The target is the signal peptide containing protein of Theileria equi strain WA, possibly just one domain of it.

Target sequence: MNSVVLISMLVTVQLCYCATSGSYSSSNAVNEEEEEYNHAQKIPVTMDVSNLNPDWFYVESLESGLIDVHSGYFVDEIVDDDDVLWESSEGWRCTHAFIESSSTRTLLVMGFGKGKEYRYQALLKENGEWNEVPMIIASELSIAIGKERVQEQSAAQNIYNA

Starting binder: MTDKELEMFKERIIYFAENKPENAGFLKLVIDIKAAGATEDQLIKLIDAIDKAIEILESKPPSPTVEEAIELLEEAKEEVEAKL

Predicted complex (target, then binder):
């Protein structure tokens, strides 16, 4: 990591520290302040859906399809290698994602939060392109993509054995 | 869904109840997605995991976030039960 990047990271940490040096309380009226304080202390990370960093994400649970971030971090950018799929704006953060893949298609369902507000978005990768799809078809897509994966594995085995 | 995928997902359901009750809306969404492709035996196991998650939430200090999470998981359970 070169010196310019290191300096930028230090400034960011100092700003977060200054923001959290204010008063802090554990009363019921303080639950909203506690949430703001916890968010201000977390470190932003990029979710690369094709190369998840195990330091930031629970990779052991990927067979569930869920992508979950370790405590202490939050996601403000989602990419697929060089393709930017989502960037945080106006205080929105990605809280979770769900992924289902075959060799030809990938379904990505993202969960976003901003304070007490939440929203969801589904993306489908086909022919190397990501496009938004309606959330209401996510279950059908998940089932279809899972069947494609099983069929691809069977076809690959037949070619190998032939 | 494979049995290994289900067991991992059940562990995540419990983790959410313990640590991230504010994310129950997303959890309900994924439960609905996973249940669509589940066998009867898998649906029964999923319901058991949801019940355990609700028990965990009920043991927590009451708050609007926890109460909302319980409501969302009870709705998810009803939808899964309807598939049996």
């Amino acid at each position: 990591m070169n010196s310019v990047v290191l300096i930028s990271m230090l400034v960011t940490v100092q700003l977060c520290y200054c923001a959290t040096s204010g008063s802090y309380s554990s009363s019921n009226a303080v639950n909203e302040e506690e949430e703001e304080y916890n968010h201000a202390q977390k470190i932003p990370v990029t979710m690369d859906v094709s190369n998840l960093n195990p330091d930031w994400f629970y990779v052991e649970s990927l067979e569930s399809g869920l992508i979950d971030v370790h405590s202490g971090y939050f996601v403000d950018e989602i990419v697929d290698d060089d393709d930017v799929l989502w960037e945080s704006s106006e205080g929105w953060r990605c809280t979770h994602a769900f992924i289902e893949s075959s060799s030809t298609r990938t379904l990505l369902v993202m969960g976003f939060g901003k304070g007490k507000e939440y929203r969801y978005q589904a993306l489908l990768k086909e022919n190397g392109e990501w496009n938004e799809v309606p959330m209401i078809i996510a279950s059908e897509l998940s089932i279809a993509i899972g069947k494609e994966r099983v069929q691809e594995q069977s076809a690959a085995q037949n070619i190998y054995n032939a | 869904m494979t049995d290994k995928e289900l067991e991992m997902f059940k562990e995540r359901i419990i983790y959410f109840a313990e640590n991230k009750p504010e994310n129950a809306g997303f959890l309900k969404l994924v439960i609905d997605i996973k249940a669509a492709g589940a066998t009867e035996d898998q649906l029964i196991k999923l319901i058991d995991a949801i019940d355990k998650a609700i028990e965990i939430l009920e043991s927590k200090p009451p708050s609007p976030t926890v109460e909302e999470a319980i409501e969302l998981l009870e709705e998810a359970k009803e939808e899964v039960e309807a598939k049996l």

Every structure and outcome here is a computed prediction, untested by experiment.

## Step 1: Positions 26 and 29

With Phe26 to Tyr and Leu29 to Val, the binder's predicted grip is far looser. Both sit on its second helix. The new hydroxyl hydrogen-bonds to the backbone of target Phe98, but the ring loses target Val109, and the shorter valine no longer reaches target Met135. The polar bond apparently cannot repay the lost hydrophobic contact.

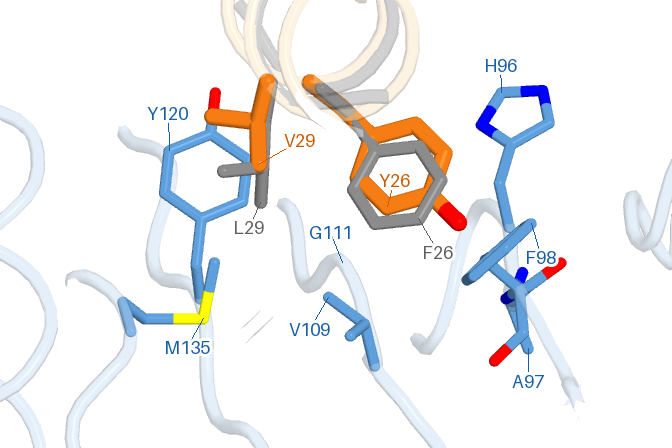
Phe26 to Tyr and Leu29 to Val near target Phe98, Val109 and Met135, overlaid on the new pose, with old side chains gray, new ones orange and target residues blue. Dashes in these pictures mark polar contacts in a single prediction; the description keeps to bonds found in a majority of the models.

## Step 2: Positions 23 and 32

Asn23 to Lys with Asp32 to Leu makes a much poorer predicted binder. Binder Asn23, in a loop, hydrogen-bonds to target His96, while Asp32 has no lasting contact. The variant cannot be placed reliably, so losing that bond is only a possible cause.

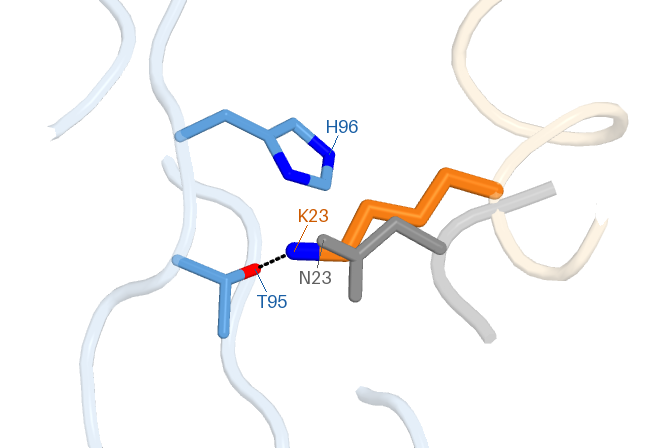
Asn23 to Lys beside target Thr95 and His96.

## Step 3: Position 9

For Phe9 to Tyr, the model expects binding to fall. This first-helix ring still lies against target Ser64 and Leu66 and adds a hydrogen bond to the Ser64 backbone. However, binder Lys34 loses its own bond to that backbone, and Lys20 its bond to target Val69. The hydroxyl may displace more than it adds.

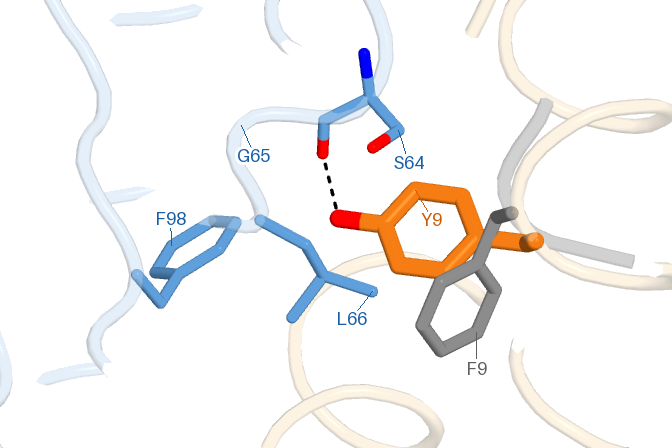
Phe9 to Tyr with target Ser64, Leu66 and Phe98.

## Step 4: Positions 15 and 33

After Tyr15 to Asp and Ile33 to Met, the modelled interface is plausibly far less stable. On the first helix, aspartate gives up a hydrogen bond and ring contact with target Tyr58 and brings negative charge near target Asp68, which probably repels it. On the second, methionine keeps target Phe98 but trades Ala138 and Ser139 for Val109.

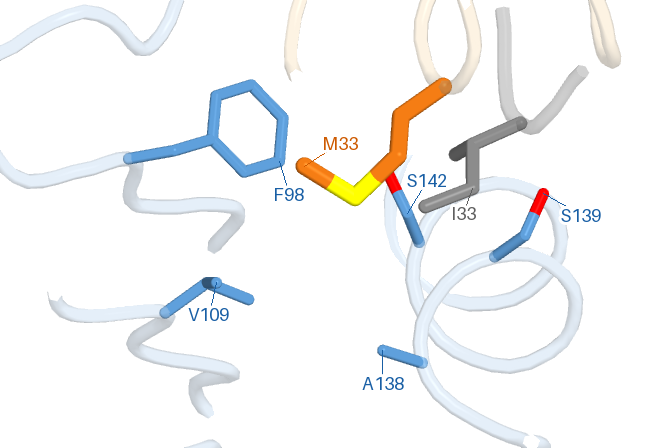
Ile33 to Met among target Phe98, Val109, Ala138 and Ser139.

## Step 5: Positions 15 and 29

Pairing Tyr15 to Asp with Leu29 to Ile loosens the predicted grip. The aspartate again sits near target Asp68. Isoleucine, like valine earlier, keeps target Tyr120 but misses Met135, suggesting that side chains branching close to the backbone lack leucine's reach. Neither substitution is tested alone.

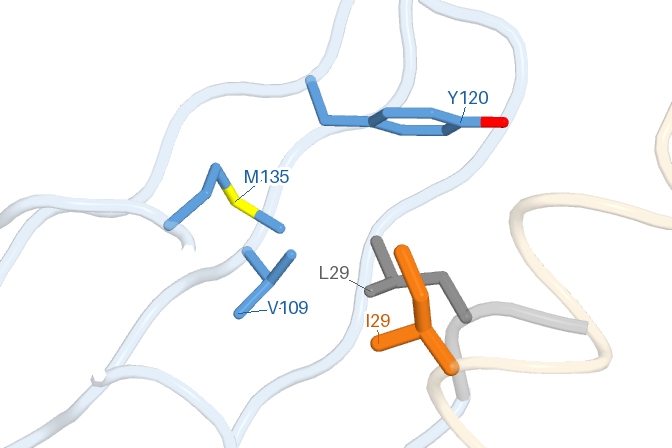
Leu29 to Ile near target Tyr120 and Met135.

## Step 6: Positions 9 and 36

Phe9 to Leu with Ala36 to Leu yields a far weaker binder in the model. Binder Leu9 loses the ring's contacts with target Ser64 and Leu66, so being hydrophobic seems insufficient there. Leu36, late in the second helix, only meets target Ile143, as alanine already does.

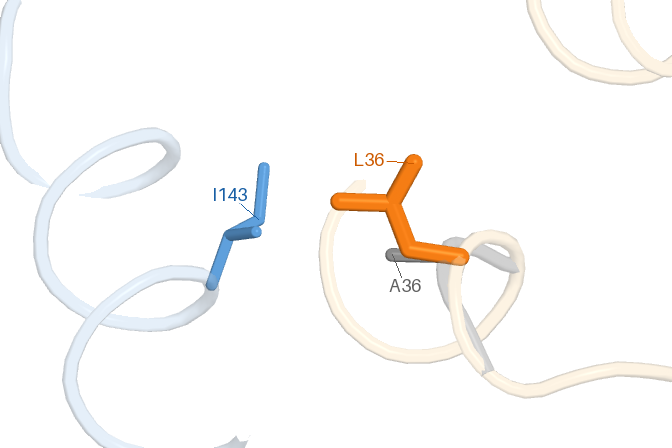
Ala36 to Leu beside target Ile143, with the old binder overlaid on the new pose.

## Step 7: Positions 25 and 74

With Gly25 to His and Glu74 to Lys, binding is expected to rise. Binder Gly25, on the second helix, merely grazes target Tyr120. Histidine offers a ring with polar nitrogens: it rests against target Tyr118 and hydrogen-bonds to it, while its backbone bonds to Tyr120. Position 74, on the fourth helix, has no lasting target contact either way, so His25 is the likelier contributor. Both substitutions enter the working design.

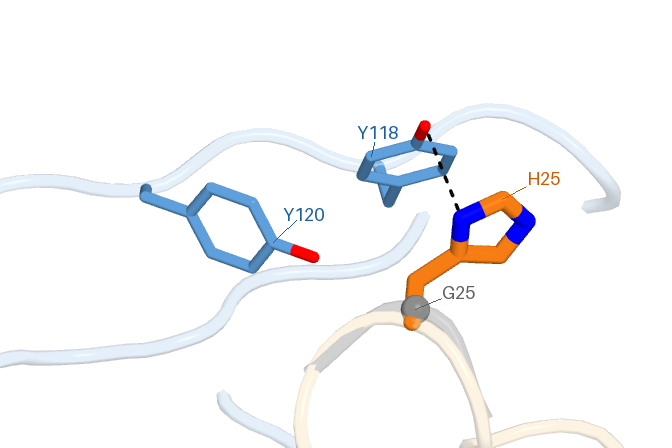
Gly25 to His with target Tyr118 and Tyr120.

## Step 8: Positions 30 and 37

Val30 to Trp and Gly37 to Tyr leave the predicted interface much less stable. On the second helix, tryptophan meets the same target residues as valine, Leu66 and Phe98, while Tyr37 only brushes target Ser142 and Ile143. The binder shifts, its Glu5 losing a salt bridge to target Arg149 and its Met8 leaving target Glu63 and Ser64. The added bulk may lever the first helix away.

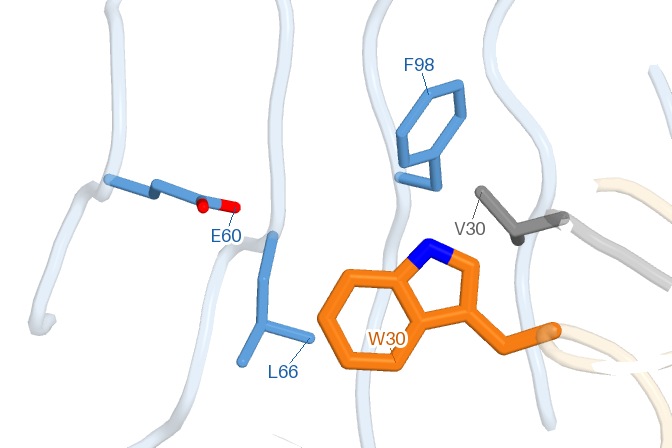
Val30 to Trp among target Glu60, Leu66 and Phe98.

## Step 9: Positions 4 and 30

The variant with Lys4 to His and Val30 to Tyr has a much looser computed grip. Histidine, shorter and mostly uncharged, loses the first helix's salt bridge to target Glu63. Tyr30 gains a hydrogen bond to target Glu60, but the binder shifts and sheds the same Glu5 and Met8 contacts as in step 8. That repetition points toward crowding at position 30.

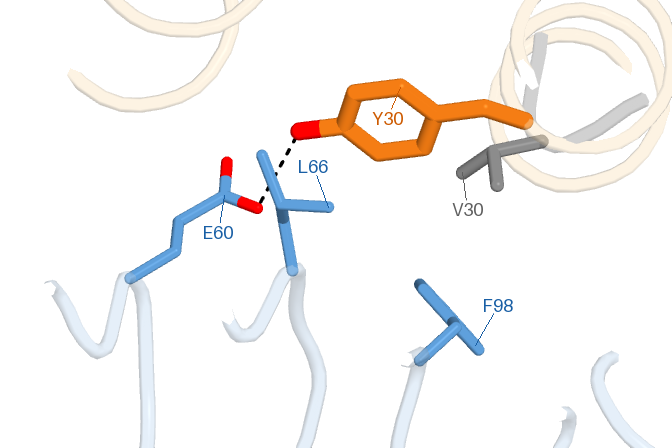
Val30 to Tyr among target Glu60, Leu66 and Phe98.

## Step 10: Positions 26 and 30

Relative to the working design, Phe26 to Val with Val30 to Phe gives a far poorer predicted binder. Binder Phe26 normally spreads across the target's strands, touching His96, Ala97, Phe98, Gly111 and Tyr120. The variant has no dependable placement, but valine is unlikely to cover that surface, and another ring at position 30 may again crowd the site.

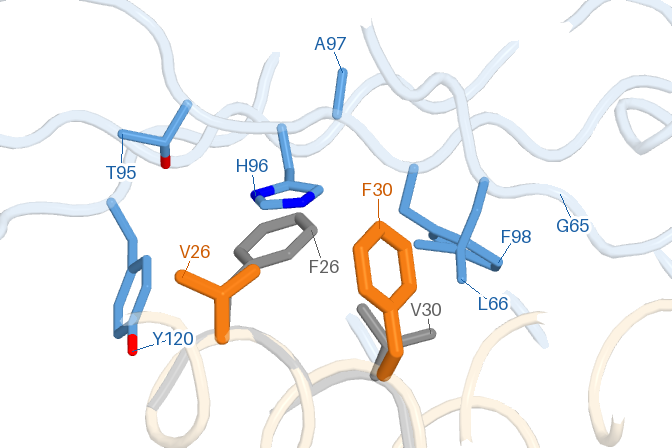
Phe26 to Val and Val30 to Phe, overlaid on the earlier pose near target Leu66, His96, Phe98 and Tyr120.

## Step 11: Positions 4 and 36

For Lys4 to Arg with Ala36 to Tyr, predicted binding falls. Arginine preserves the salt bridge to target Glu63, and tyrosine keeps target Ile143 while adding Ser139 and Glu140. These contacts do not explain the decline.

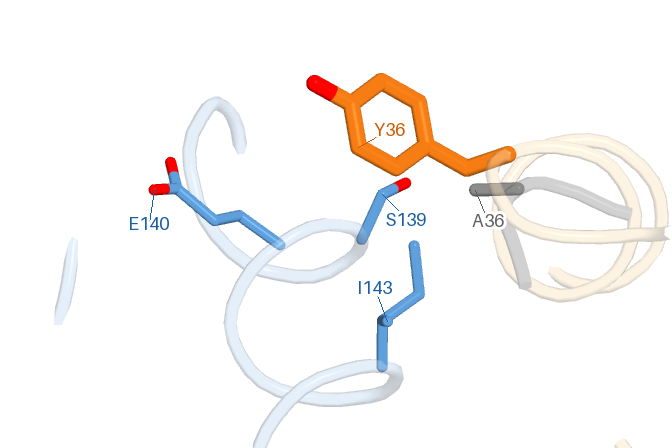
Ala36 to Tyr against target Ser139, Glu140 and Ile143.

## Step 12: Positions 9 and 20

Phe9 to Leu together with Lys20 to Arg plausibly destabilizes the modelled interface. Leucine again makes no lasting contact. Binder Lys20, in the loop, forms a salt bridge with target Asp68 and a hydrogen bond to the backbone of target Val69. Arginine keeps the charge but neither interaction, so geometry seems to matter too.

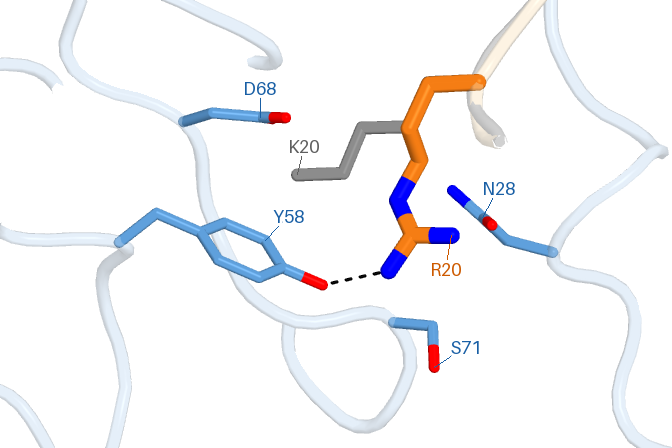
Lys20 to Arg near target Tyr58, Asp68 and Ser71, with the old binder overlaid on the new pose.

## Step 13: Positions 16 and 20

With Phe16 to Val and Lys20 to Leu, the predicted hold is looser. Valine, on the first helix, falls short of target His96, which phenylalanine touches. Leucine has no charge or polar tip to engage target Asp68 and Val69. Either loss could be responsible.

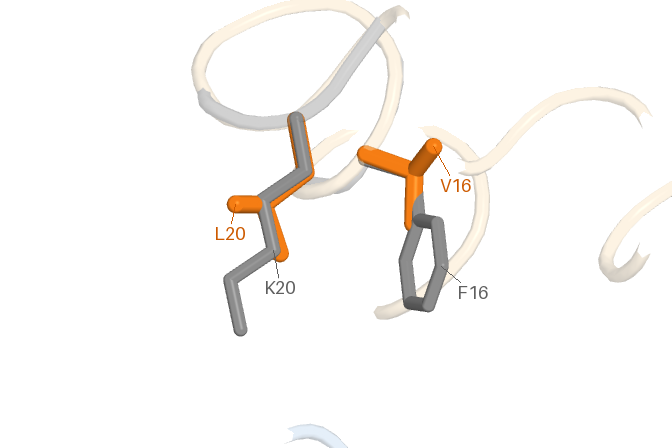
Phe16 to Val and Lys20 to Leu, with the old binder overlaid on the new pose and no target residue close enough to draw.

## Step 14: Positions 16 and 72

Phe16 to Leu with Leu72 to His makes a better predicted binder. Unlike valine, leucine still reaches target His96, so a ring seems unnecessary here. His72, on the fourth helix, comes into faint contact with target Tyr118, and binder His25 gains a hydrogen bond to target Tyr120. The credit cannot be divided, and both substitutions join the working design.

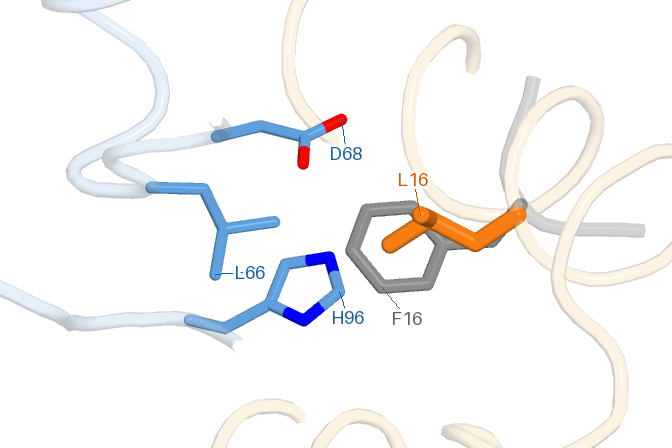
Phe16 to Leu near target Leu66, Asp68 and His96.

## Step 15: Position 36

For Ala36 to Arg, the model expects weaker binding. The long, charged side chain leaves hydrophobic target Ile143 for Ser139 and forms no salt bridge, while binder Glu5 loses contact with target Glu63. Leucine and tyrosine here also appear in poorer variants despite keeping Ile143, so small size may be what suits this spot.

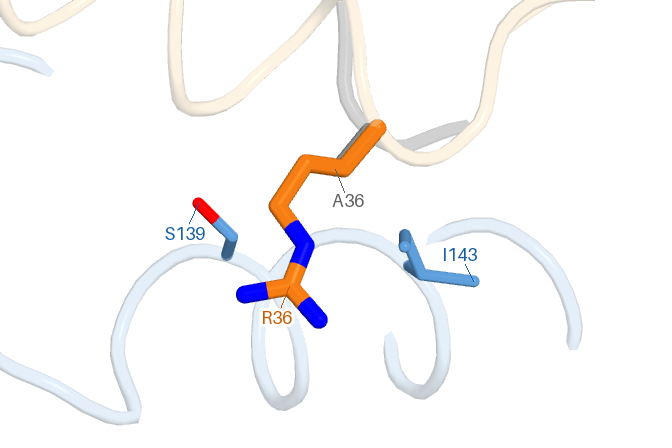
Ala36 to Arg near target Ser139 and Ile143.

## Step 16: Position 5

After Glu5 to Asp, the computed interface is plausibly far less stable. The charge is unchanged, but a side chain one carbon shorter loses the salt bridge to target Arg149 and the contact with target Glu63. Binder Met8 and Phe9 also lose target Ser64, suggesting that glutamate's reach anchors this end of the first helix.

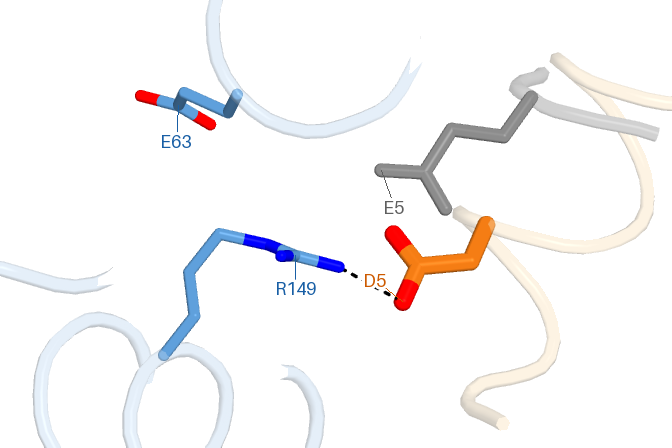
Glu5 to Asp near target Glu63 and Arg149.

## Step 17: Position 32

The Asp32 to Gly variant's predicted grip is tighter. Both residues, on the second helix, only skim target Ser139, so the contacts leave the gain unexplained. Removing an unpaired charge from the interface's edge may help. This substitution is kept.

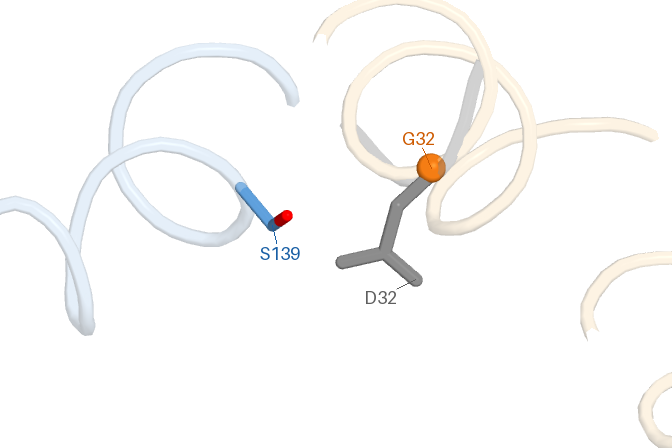
Asp32 to Gly beside target Ser139.

## What the predictions favor

The best design overall carries Phe16 to Leu, Gly25 to His, Asp32 to Gly, Leu72 to His and Glu74 to Lys. It is predicted to bind far better than the starting binder, with a confidently modelled interface.

Final binder: MTDKELEMFKERIIYLAENKPENAHFLKLVIGIKAAGATEDQLIKLIDAIDKAIEILESKPPSPTVEEAIEHLKEAKEEVEAKL

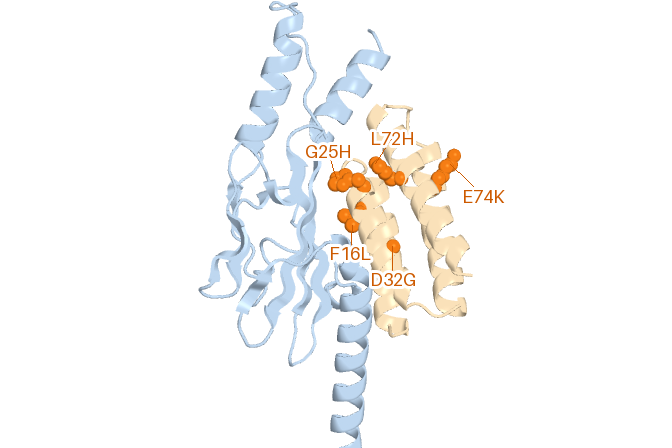
The final complex, with the target pale blue, the binder pale orange and side chains that differ from the start as orange spheres.

The predictions favor a closely fitted hydrophobic face on the binder's second helix: Phe26 across the target's strands, Leu29 reaching target Met135, and compact Val30 and Ile33 against target Phe98. Beside it, a polar ring at position 25 suits target Tyr118 and Tyr120. Along the first helix, they favor Met8 and Phe9 against target Ser64, Tyr15 bonded to target Tyr58, and enough length at position 16 to reach target His96, which binder Asn23 also engages.

Charged residues appear to need both the matching sign and the reach: binder Lys4 to target Glu63, Glu5 to Arg149, and Arg12 and Lys20 to Asp68. The predictions discourage a shorter acid at position 5, a hydroxyl on Phe9 and a long, charged side chain at 36. From paired substitutions, and so less certainly, they also discourage rings at 30, an acid at 15, and smaller side chains at 9, 26 and 29.